Designing a minibinder for a Flavobacterium protein

The starting design is a 64-residue minibinder that rests helices and strands against its target, a predicted peptidoglycan domain-containing protein from Flavobacterium.

Target sequence: MANFNLFIPILQKIEGGFQQLTKDKGNYNSLGINVGTNYGISARFYEGIIGRPPTVADMKAITKLKAQALYKKYFWDDVQGDKLKNQSIANIITDHAVNAGESPIGTIVQRILRNDFKKNVTIDGDIGPLTAIAINSVNQELLFNKIKAARASHYYSMGGEFLNSWLNRLKSFSYTKNASPSGQVA

Starting design: SEIEELIKKYEELVKKNDPERSEAYRKLQELLKERGYNMILEPIGFKDGKVEVKVTYIPKRKKN

Computed backbone of the complex, before any changes:
């Protein structure tokens, strides 16, 4: 089964410290105040967790260990990471969830399972226990390759100034059969 | 409807590889989210950085 600790080295956002760049929309709370992002945990995201507009002090108080726990709870666990048997699949799904949201990657995976592997899954964008069972039931390398290709297509359809950055990051994901993602570039 | 008009606009911008597709995507995603839907992008074609998509949407369900 996949292990969140093997995903942490891939999670580039957690290596960022506190920042308040004015052009980063994620730095602003619901009151329109730039309170920043810390360890990749944006003000926008954190506000949803604590149920109130965060302050600069709230954002600065986020430790790296706290950030890891948030990434596990709200991204890795949300896509059933602990229930997925292949580490490369868990990594590429979770990476998209962190950078582009769970719903887009959920629908990508569910469409592949239904259309290409003929699995009876609901296309609702939520990778629940039934979707995780379906993920584990198919050829893992073929599924990984289809997910990677579909992520690229999705990025091209979105466009924008970060397209090349997203595509370059996507190239760093490669399939391994083993539990440890040896040979992956960090 | 407003949703269907945004879908048509977004699909055309994607087909033309138009740089305005990123703002159209953002607007469409936000509108669908406000109305309780998940957006589904189906790639119809993908070659040389050009993509064609069909957009559908379904009601969002709470995960349990």
């Amino acid at each position: 089964m996949a292990n969140f600790n093997l995903f942490i080295p891939i999670l580039q956002k957690i290596e960022g410290g506190f920042q308040q760049l004015t052009k980063d929309k994620g730095n602003y709370n619901s009151l329109g105040i730039n309170v920043g992002t810390n360890y990749g945990i944006s003000a926008r995201f954190y506000e949803g967790i604590i149920g109130r507009p965060p302050t600069v002090a709230d954002m600065k108080a986020i430790t790296k260990l706290k950030a890891q726990a948030l990434y596990k709870k709200y991204f890795w666990d949300d896509v059933q990471g602990d229930k997925l048997k292949n580490q490369s699949i868990a990594n590429i799904i979770t990476d998209h969830a962190v950078n582009a949201g769970e719903s887009p990657i959920g629908t990508i995976v569910q469409r592949i399972l239904r259309n290409d592997f003929k699995k009876n899954v609901t296309i609702d964008g939520d990778i629940g226990p039934l979707t995780a069972i379906a993920i584990n039931s198919v050829n893992q390398e073929l599924l990984f390759n289809k997910i990677k290709a579909a992520r690229a297509s999705h990025y091209y359809s979105m466009g924008g100034e970060f397209l090349n950055s997203w595509l370059n990051r996507l190239k760093s994901f490669s399939y391994t059969k083993n539990a440890s993602p040896s040979g992956q570039v960090a | 409807s407003e949703i269907e008009e945004l879908i048509k606009k977004y699909e055309e911008l994607v087909k033309k590889n138009d740089p305005e597709r990123s703002e159209a995507y953002r607007k469409l995603q936000e509108l669908l989210k406000e109305r309780g839907y998940n957006m589904i992008l189906e790639p119809i074609g993908f070659k040389d950085g050009k993509v064609e998509v069909k957009v559908t949407y379904i009601p969002k369900r709470k995960k349990n």

The binder's Tyr10, Arg21, Tyr25, Leu41, Phe46 and Val51 gather around the target helix bearing His154 to Met158. Its strand residues Asn38, Ile40 and Ile58 meet the target loop around Ile123 and Asp124. Every structure and outcome here is computed, with nothing measured. Each candidate is compared with its parent, the best design so far, and residues are the binder's unless marked as the target's.

Arg26, on the second helix, lies near the like-charged target Lys25, and Ile58, on the third strand, rests against target Asp124. Would a candidate with Arg26 to Phe and Ile58 to Val bind the target better or worse than the parent?

Result: It is predicted to bind better, and both substitutions are kept. Phe26 lies against target Met158, while Val58 retains the old contact. Trading repulsion for hydrophobic packing may help, though neither substitution is tested alone.

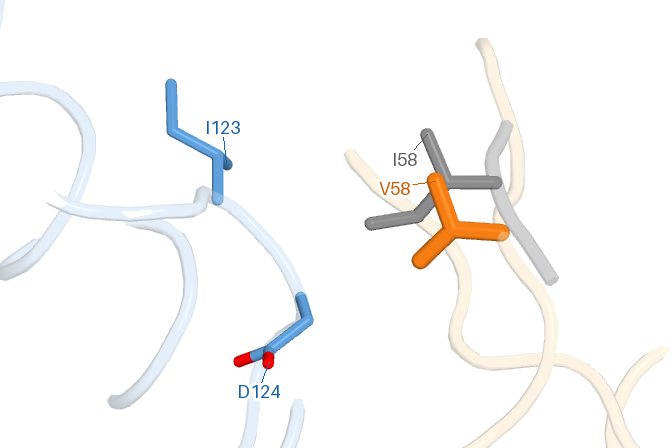
Ile58 to Val beside target Ile123 and Asp124, with the old side chain gray, the new one orange and target residues blue. Dashes in these pictures mark polar contacts in a single prediction; the text follows the consensus of the predictions, so the two can differ.

Arg21 hydrogen bonds to the target Tyr156 backbone. Ile40 contacts target Thr107 and Ile123, Glu42 target Arg111, and Phe46 target Ala152, Ser153 and Tyr156. Is a candidate with Arg21 to Lys, Ile40 to Val, Glu42 to Met and Phe46 to Tyr an improvement?

Result: No, it is a large predicted step backward. Lys21 and Met42 preserve their contacts, but Val40 loses target Ile123 and Tyr46 only grazes the target helix. Thinner packing may be responsible.

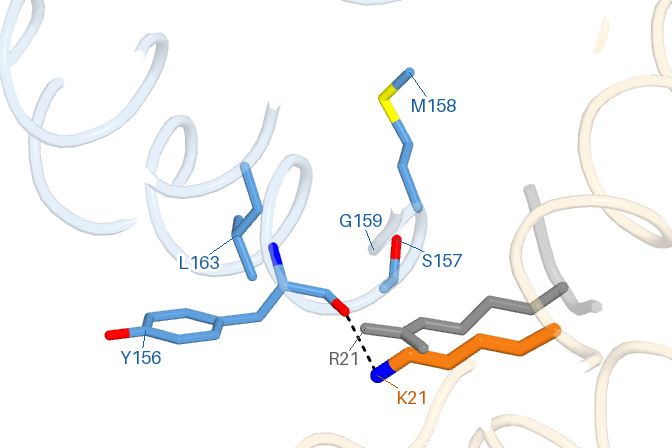
Arg21 to Lys beside target Tyr156, Ser157, Met158 and Gly159.

Ile40 reaches target Thr107 and Ile123 from the first strand, while loop residue Arg61 brushes target Asp124 and Asp126. With Ile40 to Met and Arg61 to Met, does the candidate bind less or more avidly?

Result: Less avidly, as modelled. Met40 exchanges target Thr107 for Asp124, Met61 makes little contact, and Pro43 leaves target Arg111. An unbranched side chain may fit position 40 less snugly.

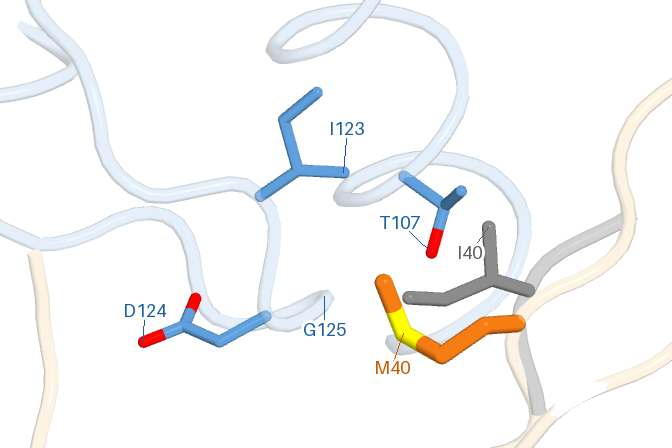
Ile40 to Met beside target Thr107, Ile123 and Asp124.

Phe46 and Val58 rest on the target helix and loop respectively, whereas Gln29 and Arg61 only skim the surface. Which way does binding move with Gln29 to Glu, Phe46 to Trp, Val58 to Gln and Arg61 to Gln?

Result: Downward, in the prediction. Gln58 hydrogen bonds to the target Ile123 backbone, but Trp46 loses target Ala152, Asn38 stops packing against target Ser103, and Leu41 loses its backbone hydrogen bond to target Arg111. These losses plausibly outweigh the gain.

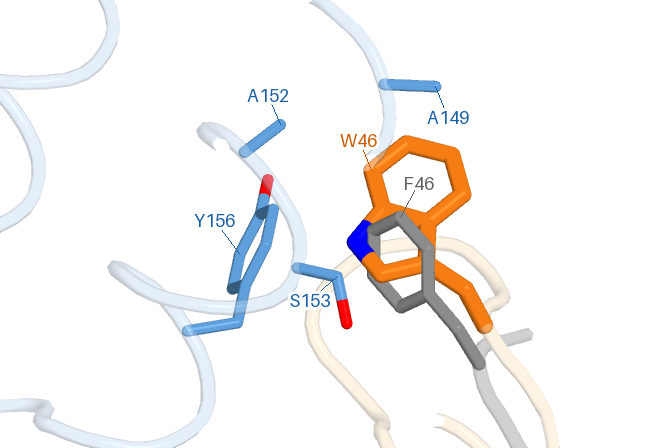
Phe46 to Trp beside target Ala152, Ser153 and Tyr156.

Tyr10 hydrogen bonds to target Ser157, and Asn38 to target Asp124 and Asp126. Met39 grazes target Ser103 and Thr107, and Pro43 leans on target Arg111. Should a candidate with Tyr10 to Gly, Asn38 to Gly, Met39 to Ile and Pro43 to Asp keep, gain or lose binding?

Result: Binding is expected to fall sharply. The binder cannot be placed reliably, so its new contacts are unknown. The glycines remove hydrogen-bonding side chains and may also loosen the fold.

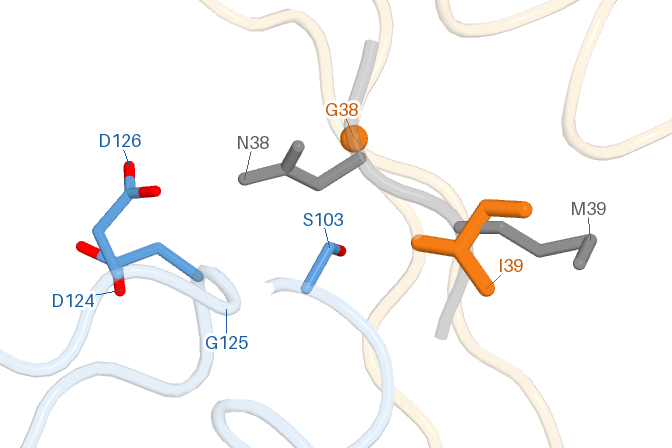
Asn38 to Gly and Met39 to Ile, laid onto the parent's pose, near target Ser103, Asp124 and Asp126.

Arg21 bonds to the backbone of target Tyr156, a residue that Gly49 brushes and Val51 packs against, while Asn64 has no lasting contact. Would a candidate with Arg21 to Val, Gly49 to Lys, Val51 to Leu and Asn64 to Ser bind better or worse than the parent?

Result: Far worse, by prediction. No dependable pose emerges, so the contacts cannot identify a cause.

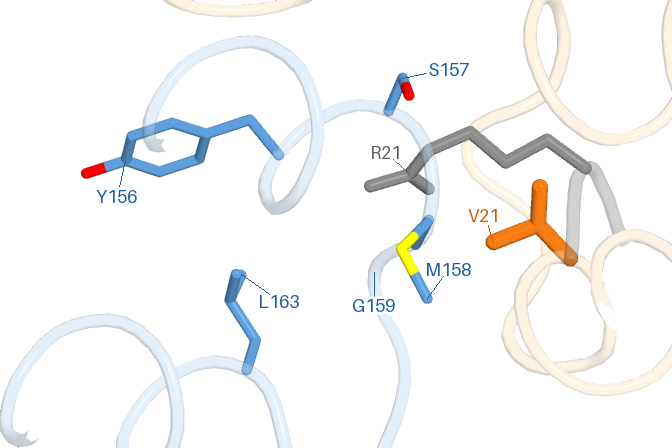
Arg21 to Val near target Tyr156, Ser157, Met158 and Gly159.

Phe46, on the second strand, covers target Ala152, Ser153 and Tyr156. Is Phe46 to Trp alone an improvement?

Result: No, predicted binding takes a step backward. Of those partners, Trp46 keeps only target Tyr156, suggesting that the larger ring sits less well along this helix.

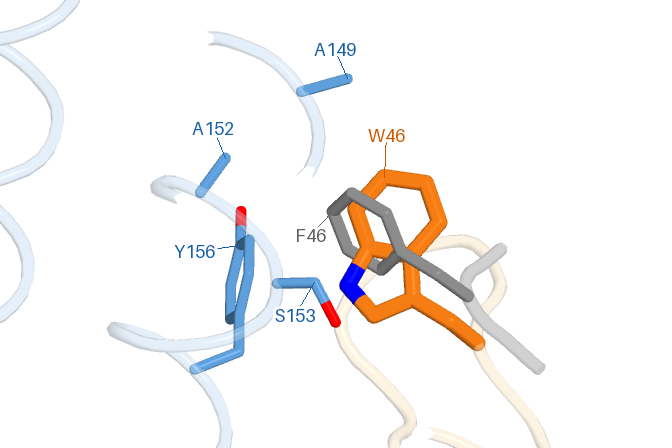
Phe46 to Trp with target Ala149, Ala152, Ser153 and Tyr156.

Glu42, in a loop, lies against target Arg111. Does the Glu42 to Gly candidate bind less or more avidly?

Result: More avidly, as modelled, so it becomes the parent. Gly42 hardly meets target Arg111, but elsewhere Arg21 gains packing with target Gly159, Glu23 a salt bridge with target Lys25, and Tyr25 a hydrogen bond to the target Ala100 backbone. A more flexible loop may let the second helix settle into place.

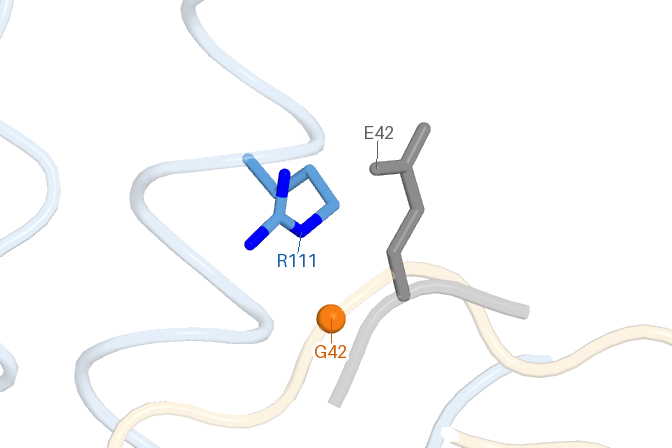
Glu42 to Gly beside target Arg111.

Leu41 nestles against target Pro104, Ile108 and His154, and its backbone hydrogen bonds to target Thr107 and Arg111. In which direction, if any, does Leu41 to Ile shift binding?

Result: No clear shift is predicted, and the parent stays. Ile41 retains target Pro104, His154 and Arg111, which is apparently enough.

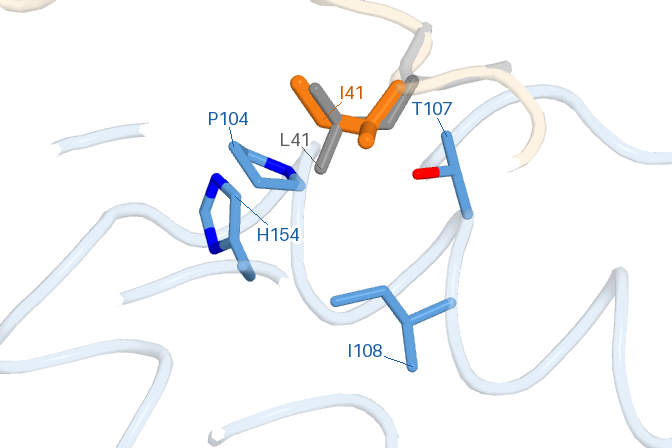
Leu41 to Ile among target Pro104, Thr107, Ile108 and His154.

Arg21, Ser22 and Phe26 all contact target Met158, while Ile40 spans target Thr107, Ile123 and Asp124. Is a candidate with Arg21 to Ala, Ser22 to Ala, Phe26 to Arg and Ile40 to Leu expected to keep, gain or lose binding?

Result: A large loss is expected. Ala22 preserves the backbone hydrogen bond to target Met158, but Ala21 and Arg26 make only glancing contact, and Leu40 holds only target Asp124. Reduced packing in both regions is the likely cost.

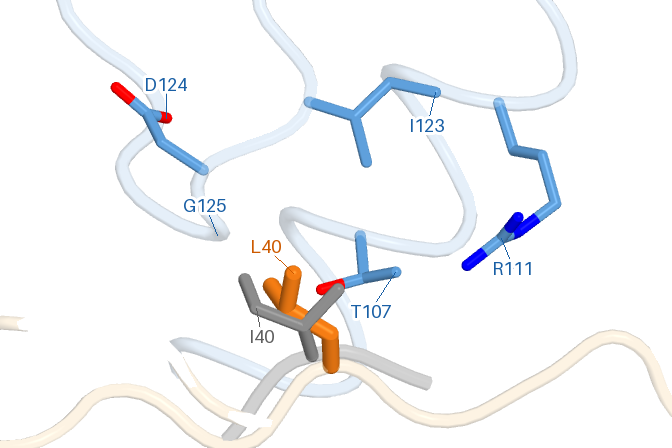
Ile40 to Leu near target Thr107, Arg111, Ile123 and Asp124.

Gln29 now hydrogen bonds to the target Ala100 backbone, and Gly45 has no regular partner. Would a candidate with Gln29 to Glu and Gly45 to Lys bind better or worse?

Result: Worse than the parent, as computed. Neither new residue holds the target. Glutamate cannot donate a hydrogen bond as glutamine does, but replacing the glycine could also strain the strand.

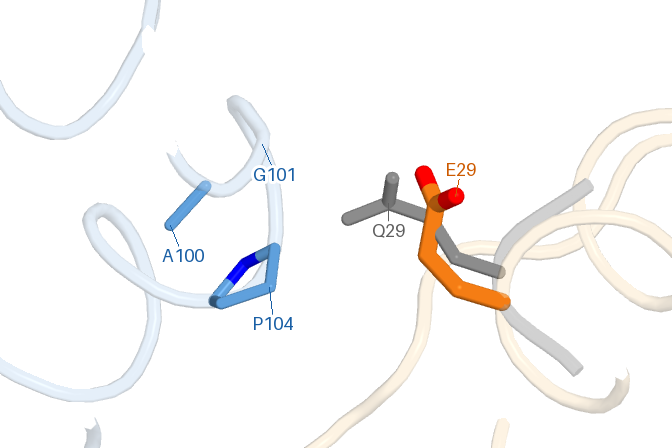
Gln29 to Glu beside target Ala100, Gly101 and Pro104.

Lys33, on the second helix, forms a salt bridge with target Glu102. Is Lys33 to Arg an improvement?

Result: No, it is predicted to be on par, and the parent stays. Arg33 finds no stable partner, suggesting that the bridge contributes little.

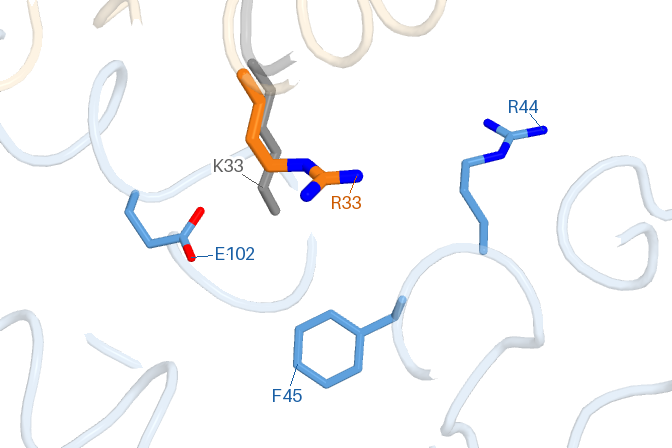
Lys33 to Arg near target Arg44, Phe45 and Glu102.

Loop residue Asn17 has no settled contact, while Arg21 meets target Tyr156, Met158 and Gly159. Gln29 bonds to target Ala100, and Lys33 pairs with target Glu102. With Asn17 to Gly, Arg21 to Tyr, Gln29 to Glu and Lys33 to Arg, does the candidate bind less or more avidly?

Result: More avidly, by prediction, and all four are carried forward. Tyr21 keeps the hydrogen bond to the target Tyr156 backbone and lies against target Ser157 and Gly159. The Ser22 side chain gains hydrogen bonds to the target backbone at Met158 and Gly159. Glu29 loses contact and Arg33 approaches the like-charged target Arg44, so the fit around Tyr21 is a plausible, though unproven, source of the gain.

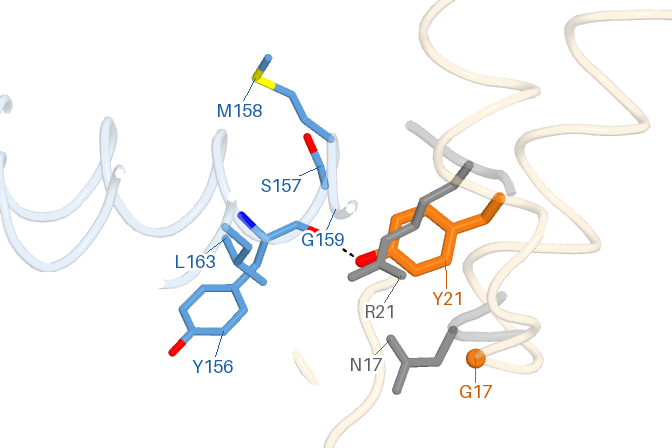
Arg21 to Tyr and Asn17 to Gly, with target Tyr156, Ser157, Met158 and Gly159.

Glu34 brushes target Arg44, and Ile40 rests against target Asp124. Which way does binding move with Glu34 to Ser and Ile40 to Glu?

Result: Steeply downward in the prediction, with no trustworthy pose. Glu40 would put a negative charge beside target Asp124, which may repel it, though Ser34 could also contribute.

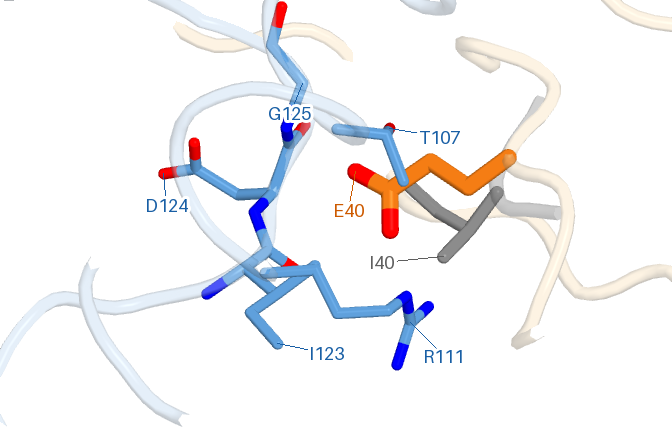
Ile40 to Glu, laid onto the parent's pose, near target Thr107, Arg111, Ile123 and Asp124.

Tyr21 bonds to the target Tyr156 backbone and covers target Ser157 and Gly159. Should the Tyr21 to His candidate keep, gain or lose binding?

Result: It is expected to lose a great deal. His21 touches target Met158 and Gly159 but lacks that bond, and Ser22 loses its own to the target Gly160 backbone. Tyr10 and Tyr25 gain contacts without making up the difference. Histidine may be too short to reach where arginine, lysine and tyrosine do.

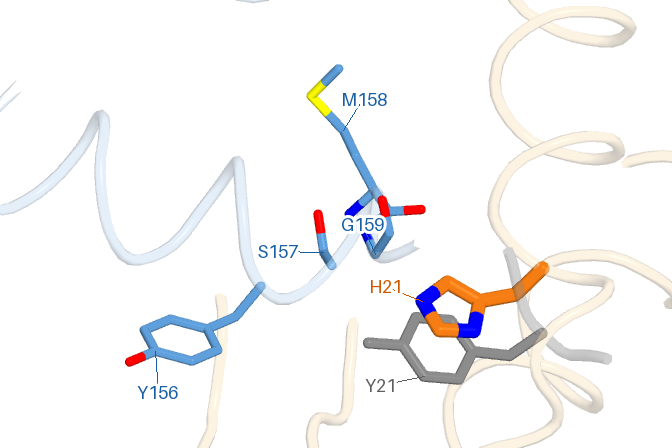
Tyr21 to His beside target Tyr156, Ser157, Met158 and Gly159.

The best design overall carries Asn17 to Gly, Arg21 to Tyr, Arg26 to Phe, Gln29 to Glu, Lys33 to Arg, Glu42 to Gly and Ile58 to Val. It is predicted to bind far better than the start, with a confidently modelled interface.

Final design: SEIEELIKKYEELVKKGDPEYSEAYFKLEELLRERGYNMILGPIGFKDGKVEVKVTYVPKRKKN

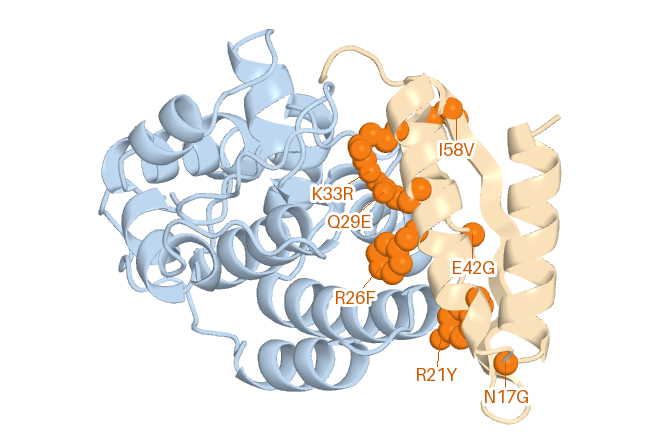
The final complex, with the target pale blue, the binder pale orange and side chains that differ from the start as orange spheres.

Along target Ser153 to Gly160, the predictions favor aromatic packing combined with hydrogen bonds to the target backbone. Binder position 21 does best with a long hydrogen-bond donor such as tyrosine, supported by Tyr10, Ser22 and Tyr25. Phenylalanine appears to suit position 26, against target Met158, and position 46, against target Tyr156.

Toward target Arg111 and Asp124, they favor leucine or isoleucine at binder position 41 and glycine at 42. They also support keeping polar Asn38 and branched, hydrophobic Ile40, though these change only alongside other residues. Salt bridges at the edge seem to matter less. The predictions argue against a short side chain at 21, a bulkier ring at 46 and, less certainly, an acid at 40 or glycine in place of Tyr10 and Asn38.